Researcher: The target is a phage head-tail adapter protein: MQTYNDGVLELYEDVSKRNSFGAKENEANLQYICKLNYAEMSQRQKDLEFAEQQGFSLSLKAKTPNCKLIKRRKKFKAFLEDGIYDVSYYDVTAENIFFYLEYIRARE

The starting design is a 74-residue minibinder: EYGSVSVRAENPDELFRFLRENGIDTSRVSIFEGPSGRVYVYIRERPEETPEEKRELRRRFRRIVFRFRERERQ

Here is the predicted structure of the unmutated complex.
């Protein structure tokens, strides 16, 4: 039996636009998607190597139940009790989503 | 093998000292330098720890690291 007892993340789509220089013009434009219970996963050496290769800091690896609401959406932020995270990468299986989260800042 | 959590660090020696000041057993803390030169600081889990103990270790480590980053930004 799978459990998701380590916390709750609130998933938002980042629909902000960027100007011609690639700078983000509207940081507050987040659209709520869903709330997911998660289990925090240990990071393995290959997770560290993947993050280094991709250029992000893997702050938290989280497993959630699968959620079809993320289908065809591209950019996400995750709000957890301890802060706001970027979803730098995710992997979807039939039963689960594995989120690779990078810490941005504390919640207001 | 890692088994816990890591963070990218621009000032790994300073972070290492900050972790010690905040009660982290730094004998469990190591540095990983990737091929591109980016540096990560990580904490190792122990096999005898329960899932709850590992989760608390990871959360505590992250909390301390986030405080360190906030201090550096000021």
């Amino acid at each position: 039996m799978q459990t998701y007892n380590d916390g709750v993340l609130e998933l938002y789509e980042d629909v902000s636009k960027r100007n011609s220089f690639g700078a983000k013009e509207n940081e507050a434009n987040l659209q709520y998607i869903c709330k997911l219970n998660y289990a925090e996963m240990s990071q393995r050496q290959k997770d560290l190597e993947f993050a280094e290769q991709q250029g992000f800091s893997l702050s938290l690896k989280a497993k959630t139940p699968n959620c079809k609401l993320i289908k065809r959406r591209k950019k996400f932020k995750a709000f957890l009790e301890d802060g706001i995270y970027d979803v730098s990468y995710y992997d979807v299986t039939a039963e689960n989503i594995f989120f690779y989260l990078e810490y941005i800042r504390a919640r207001e | 093998e890692y088994g816990s959590v890591s963070v990218r660090a621009e000032n790994p020696d300073e972070l290492f000292r900050f972790l010690r000041e905040n009660g982290i057993d730094t004998s469990r803390v190591s540095i990983f330098e990737g091929p591109s030169g980016r540096v990560y600081v990580y904490i190792r889990e122990r096999p005898e720890e329960t899932p709850e103990e590992k989760r608390e270790l990871r959360r505590r480590f992250r909390r301390i690291v986030f405080r360190f980053r906030e201090r550096e930004r000021q």

Where do they meet?

Modeller: The binder's three-stranded sheet lies against a target helix bearing Leu48 and Glu52, and near target Gln43 and the stretch from Gly55 to Leu60. Its second helix points arginines at target Asp6 and Glu40, and a phenylalanine at target Tyr85 and Tyr103. These structures and all effects on binding are a model's presumably reasonable guesses, not measurements.

Researcher: Each round is compared with the parent, the best design so far. What do the binder replacements Y40I and R55P do?

Modeller: Predicted affinity decreases. Binder Tyr40 packs against target Leu48 and Glu52 and hydrogen-bonds to the target backbone, while binder Arg55 pairs with target Asp6. The variant cannot be placed reliably. Isoleucine lacks the hydroxyl, and proline removes a charge and may distort the helix, so either could be responsible.

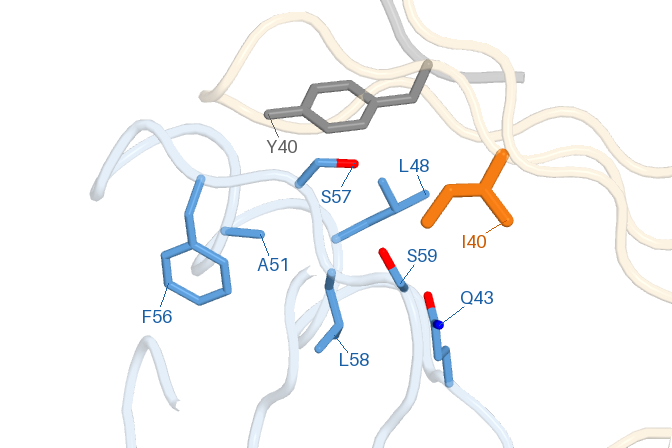
Y40I overlaid on the parent's pose near target Leu48 and Phe56, with the old side chain gray, the new one orange and target residues blue. Here and below, any dashes link polar atoms that lie close in one sampled model; a bond that most other predictions lack is treated as absent in the text.

Researcher: What about G3A with S4A?

Modeller: The modelled interaction gets stronger, and this becomes the parent. The backbone hydrogen bond with target Gln43 shifts from binder position 4 to Ala3, perhaps because alanine restrains the strand more than glycine. Binder Arg69 gains a bond to target Tyr103's backbone, while binder Arg38 loses its salt bridge with target Glu52.

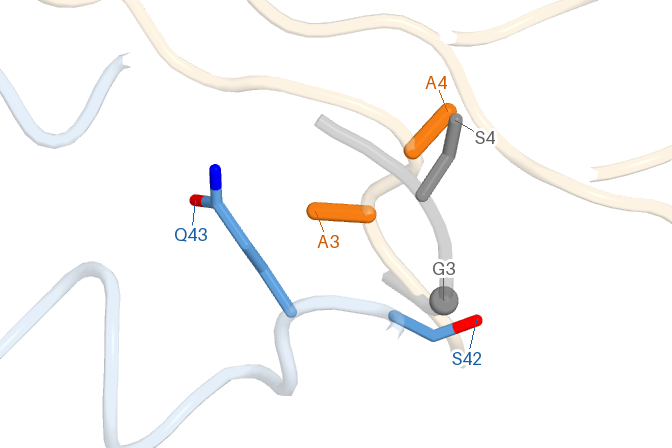
G3A and S4A beside target Ser42 and Gln43.

Researcher: And S36N with R38M?

Modeller: That pair is predicted to be harmful. In the parent, both binder residues hydrogen-bond with target Glu52, and Arg38 also packs against it and target Gly55. The variant's position is uncertain, so the contacts cannot say which replacement matters.

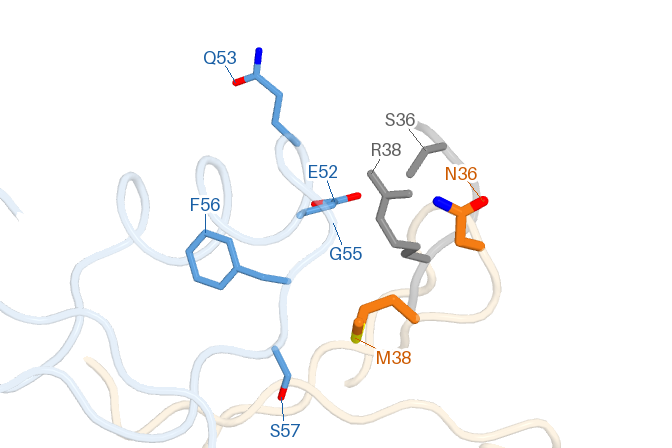
R38M and S36N near target Glu52 and Gly55.

Researcher: How do S6Y and S36M fare?

Modeller: Predicted affinity is much lower, with no dependable pose. Binder Ser6 hydrogen-bonds to target Gln43 and the backbone of target Leu58, where a tyrosine ring may not fit. Binder Ser36, whose backbone bonds to target Glu52, also grows larger.

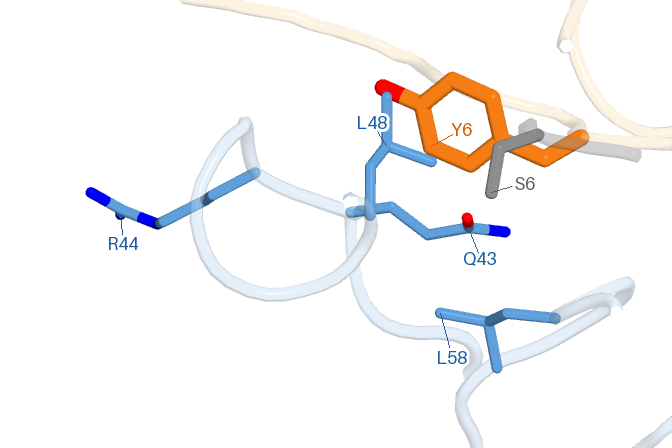
S6Y near target Gln43 and Leu58.

Researcher: What happens with R59L and E70R?

Modeller: They are predicted to destabilize the complex greatly, leaving the binder's placement unresolved. Binder Arg59 bonds to target Asp6's backbone and forms a salt bridge with target Glu40; leucine's side chain can do neither. Binder Glu70 only grazes target Arg105, but another arginine there might be repelled.

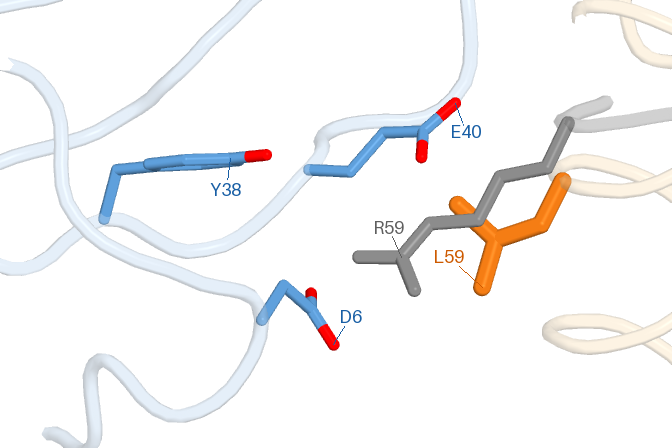
R59L near target Asp6 and Glu40.

Researcher: And S6E together with R69H?

Modeller: The modelled interaction gets far weaker, and no trustworthy arrangement emerges. Glutamate puts bulk and charge where binder Ser6 meets target Leu58's backbone. Histidine may be too short to keep binder Arg69's bond to target Tyr103's backbone.

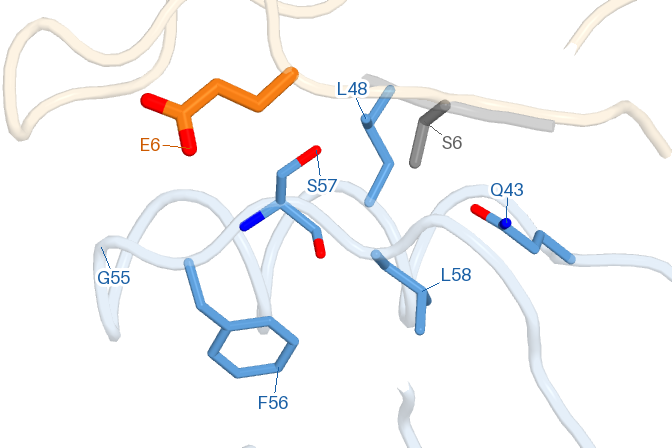
S6E overlaid on the parent's pose near target Gln43 and Leu58.

Researcher: What do R38H and Y42F give?

Modeller: Lower predicted affinity. Histidine has less reach than binder Arg38, which lies along target Glu52 and Gly55. Phenylalanine keeps the ring that binder Tyr42 rests on target Leu48, but drops the hydroxyl. Without a reliable pose, neither explanation can be checked.

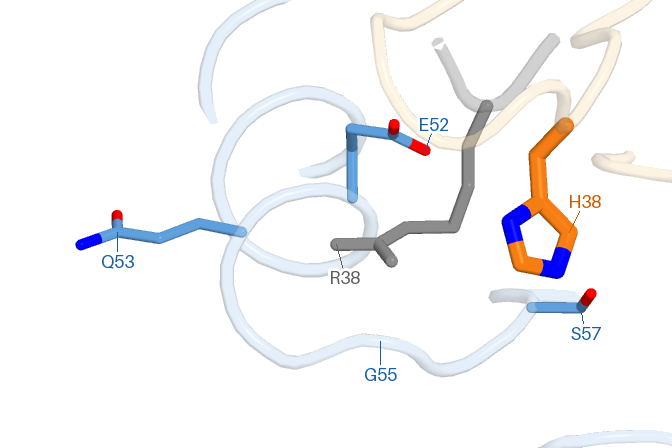
R38H near target Glu52 and Gly55.

Researcher: How about A3H and E45A?

Modeller: These are predicted to be very harmful, and the binder finds no settled position. Histidine might crowd the backbone pairing of binder Ala3 with target Gln43, while alanine cannot supply binder Glu45's hydrogen bond to target Ser42.

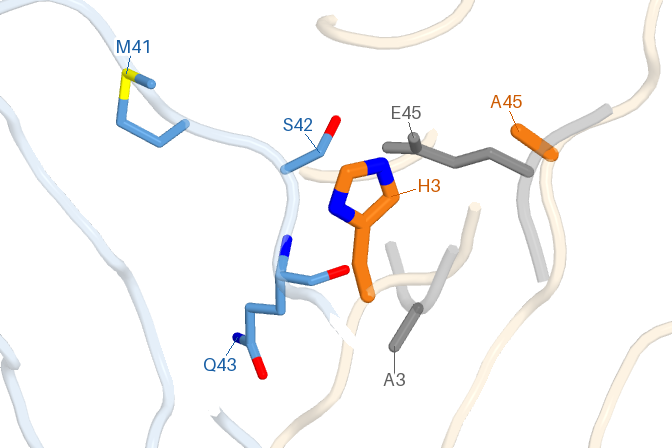
A3H and E45A overlaid on the parent's pose beside target Ser42 and Gln43.

Researcher: What follows from Y40F with R58Y?

Modeller: Predicted affinity falls sharply. Binder Tyr40 bonds to the backbone of target Ala51 and Phe56, presumably through the hydroxyl that phenylalanine lacks. Binder Arg58 bonds to target Ser42 and pairs with target Glu40, whose charge tyrosine cannot match. The new contacts are too uncertain to read.

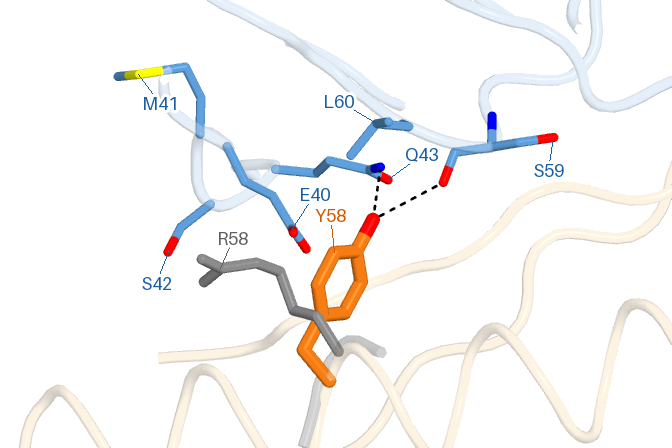
R58Y near target Glu40 and Ser42.

Researcher: And V7A with G34S?

Modeller: The modelled interaction weakens greatly, with no credible pose. Binder Val7 only brushes target Ser57, and binder Gly34 hardly meets target Glu52, so the contacts do not explain it. Losing valine might loosen the binder's own sheet.

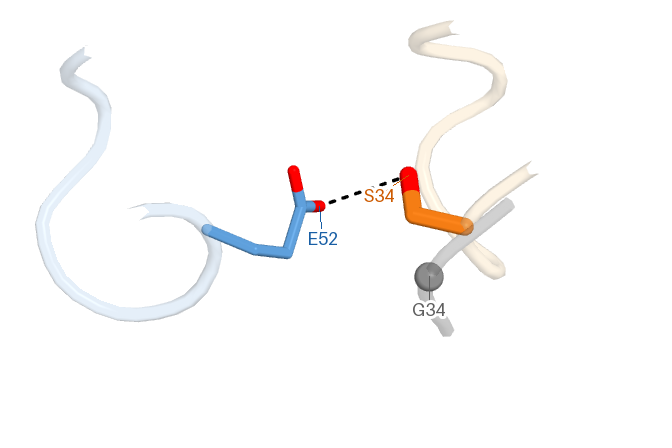
G34S beside target Glu52.

Researcher: What is the effect of V5I and F32V?

Modeller: They are predicted to destabilize the complex. Binder Val5 packs against target Ser59, which isoleucine merely skims. Binder Phe32 covers target Leu48 and Glu52, whereas the smaller valine makes no lasting contact. Binder Tyr40 also loses its bond to target Phe56, and binder Arg59 its salt bridge with target Glu40.

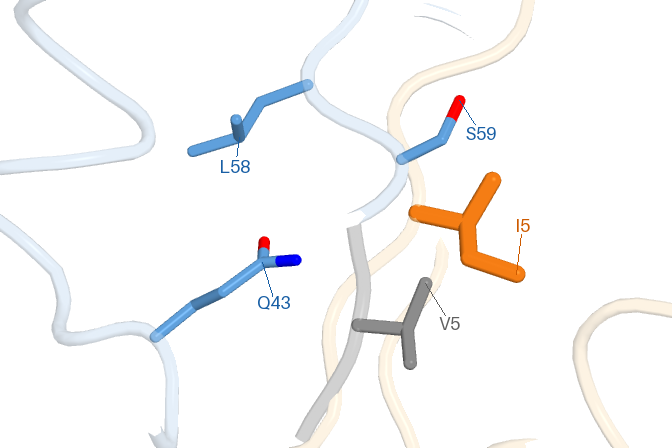
V5I near target Gln43, Leu58 and Ser59.

Researcher: And R58L paired with F66Y?

Modeller: Predicted affinity is far lower, and the docking is unresolved. Leucine gives up binder Arg58's polar links to target Glu40 and Ser42. Binder Phe66 sits against target Ser59, Tyr85 and Tyr103, where an added hydroxyl could be awkward to bury.

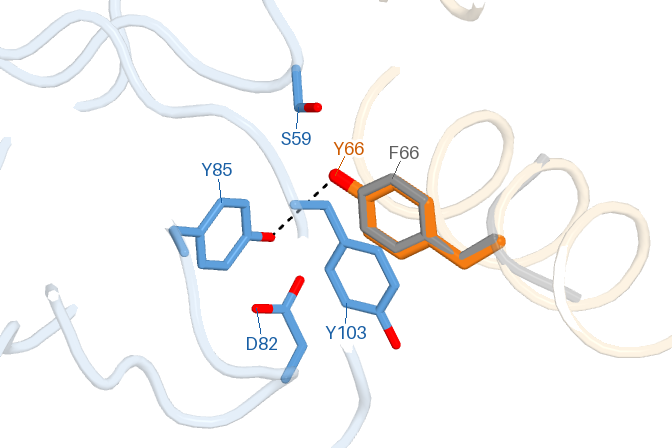
F66Y among target Ser59, Tyr85 and Tyr103.

Researcher: What about V5L with R38M?

Modeller: Predicted affinity increases greatly, making this the parent. Binder Leu5 keeps valine's packing on target Ser59. Binder Met38 trades arginine's bond to target Glu52's backbone for one from its own backbone, and its flexible chain packs on target Glu52 and Ser57. Binder Tyr40 gains packing on target Gln45 and Glu49 but loses its bond to target Phe56, and binder Glu45 releases target Ser42. R38M fared poorly alongside S36N, so its companion seems to matter, though neither replacement here is tested alone.

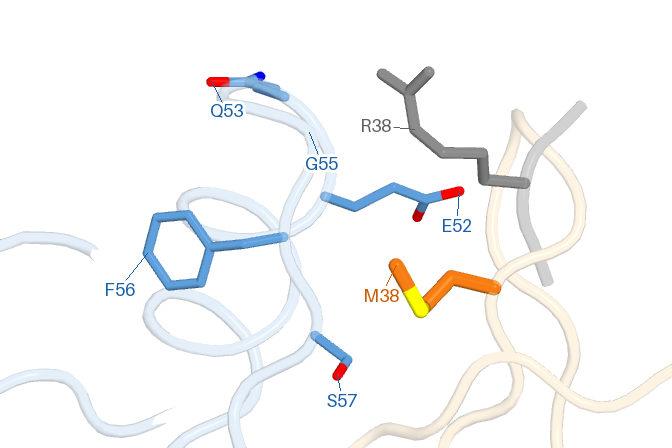
R38M near target Glu52 and Ser57.

Researcher: How do S6W and R8Y turn out?

Modeller: A large drop in predicted affinity, with no clear pose. Binder Ser6 now pairs backbone to backbone with target Leu58, and tryptophan could force those strands apart. Tyrosine may also forfeit binder Arg8's bond to target Gly55's backbone.

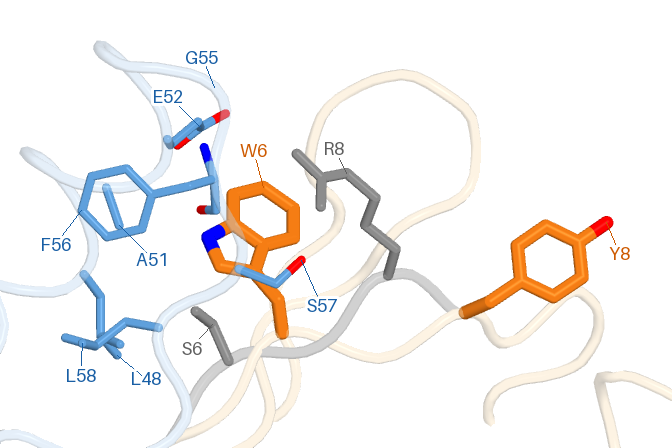
S6W and R8Y near target Gly55 and Leu58.

Researcher: And R8P with Y42L?

Modeller: The pair is predicted to be strongly harmful; the binder cannot be positioned with confidence. Proline has no donor to replace binder Arg8's bond to target Gly55. Leucine lacks the hydroxyl and ring with which binder Tyr42 meets target Gln45 and Leu48.

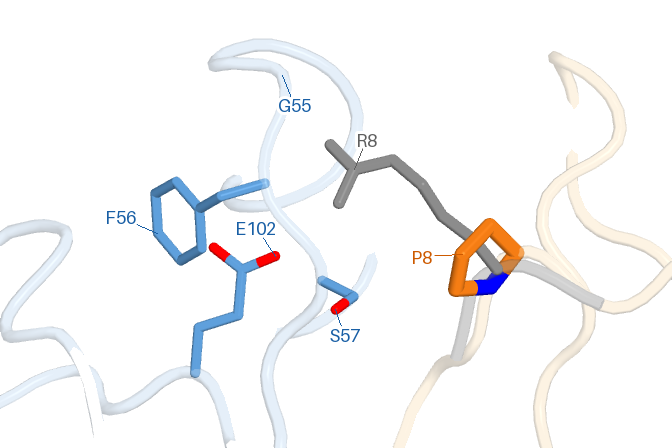
R8P near target Gly55 and Ser57.

Researcher: What do A4V and R58L do?

Modeller: The modelled interaction becomes much weaker, without a dependable structure. Valine adds bulk where binder Ala4's backbone bonds to target Gln43, and leucine removes binder Arg58's salt bridge with target Glu40. Every pair removing that arginine has done badly, suggesting its charge matters.

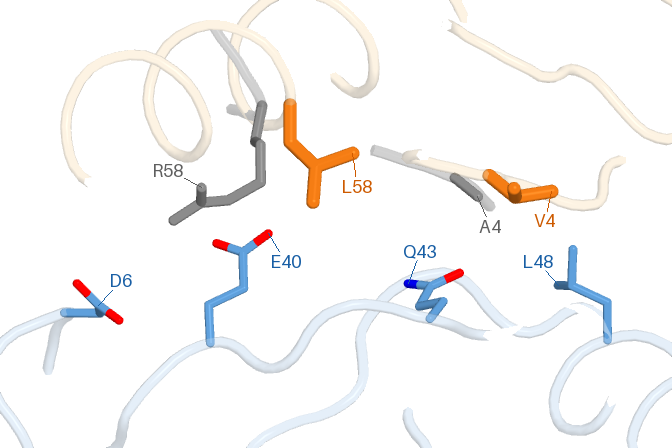
A4V and R58L near target Glu40 and Gln43.

Researcher: How about G34R and E70D?

Modeller: They are predicted to stabilize the complex, and both are carried forward. Where glycine hardly reached target Glu52, binder Arg34 packs against it and forms a salt bridge, which the serine tried earlier could not. Binder Asp70 stays peripheral, grazing target Tyr103. Binder Ser36 and Met38 lose their backbone bonds to target Glu52, while binder Tyr40 gains one to target Glu49's backbone. The new charge pair is the likeliest, though unisolated, cause.

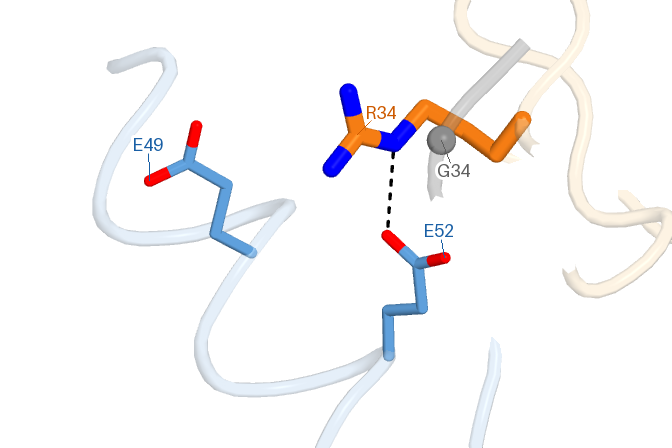
G34R near target Glu49 and Glu52.

Researcher: And L5Q with D70L?

Modeller: Predicted affinity decreases steeply. Binder Gln5 only brushes target Gln43 and Ser59, and binder Leu70 has no stable contact. Binder Met38 loses its packing on target Ser57, binder Phe66 its packing on target Ser59, and binder Tyr40 its bond to target Leu48. A polar side chain at position 5 may unsettle the neighbouring packing.

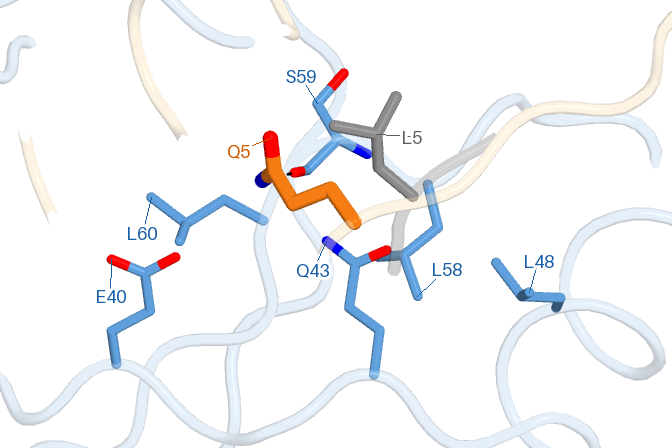
L5Q near target Gln43 and Ser59.

Researcher: What comes of S6Y with R62F?

Modeller: They are predicted to be highly harmful, and the pose is uncertain. Tyrosine again puts a ring where binder Ser6 pairs with target Leu58. Phenylalanine cannot make binder Arg62's salt bridges with target Glu40 and Asp82.

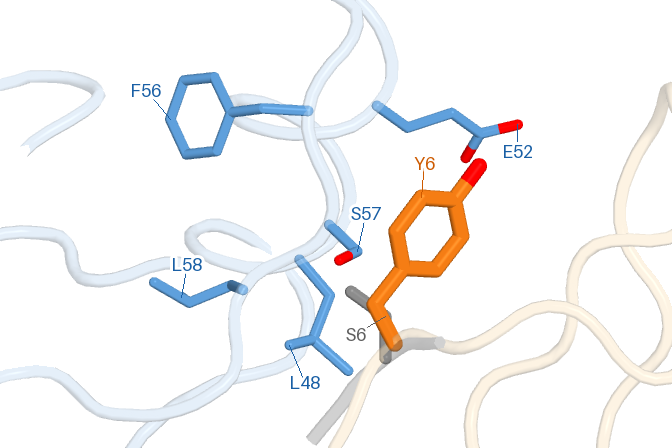
S6Y overlaid on the parent's pose near target Ser57 and Leu58.

Researcher: Which design comes out best overall?

Modeller: The one carrying G3A, S4A, V5L, G34R, R38M and E70D: EYAALSVRAENPDELFRFLRENGIDTSRVSIFERPSGMVYVYIRERPEETPEEKRELRRRFRRIVFRFRDRERQ

Its interface is confidently modelled, and its predicted affinity is far higher than the starting design's.

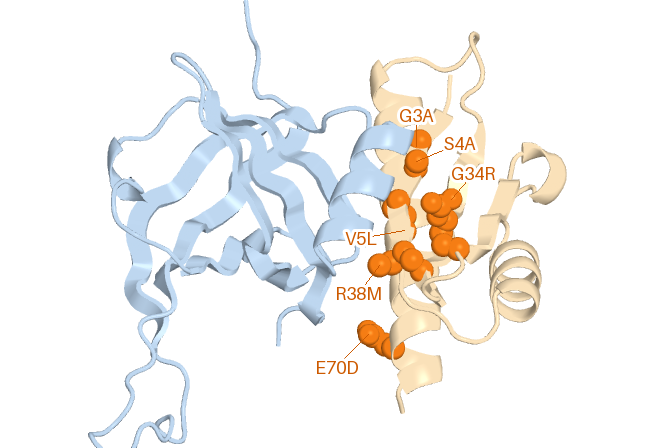
The final complex, with the target pale blue, the binder pale orange and side chains that differ from the start as orange spheres.

Researcher: So what does this target want from a binder?

Modeller: Replacements always came in pairs, so preferences at single positions are inferences. The predictions favor a first strand that lies close to the target: alanines at binder positions 3 and 4 by target Gln43, leucine at 5 on target Ser59, and a small serine at 6 pairing with target Leu58.

Along the target helix, they favor binder Arg34, Ser36 and Met38 around target Glu52, with binder Tyr40 supplying both a ring and a hydroxyl near target Leu48 and Glu49.

On the binder's second helix, they favor arginines at 55, 58, 59 and 62 facing the acidic target residues Asp6, Glu40 and Asp82. Binder Phe66 packs against target Tyr85 and Tyr103, and binder Arg69 reaches the backbone of target Tyr103 and Ile104.

They argue against bulk or charge at binder position 6, glutamine or isoleucine at 5, shrinking Phe32, stripping the hydroxyl from Tyr40 or Tyr42, and trading those helix arginines for uncharged side chains.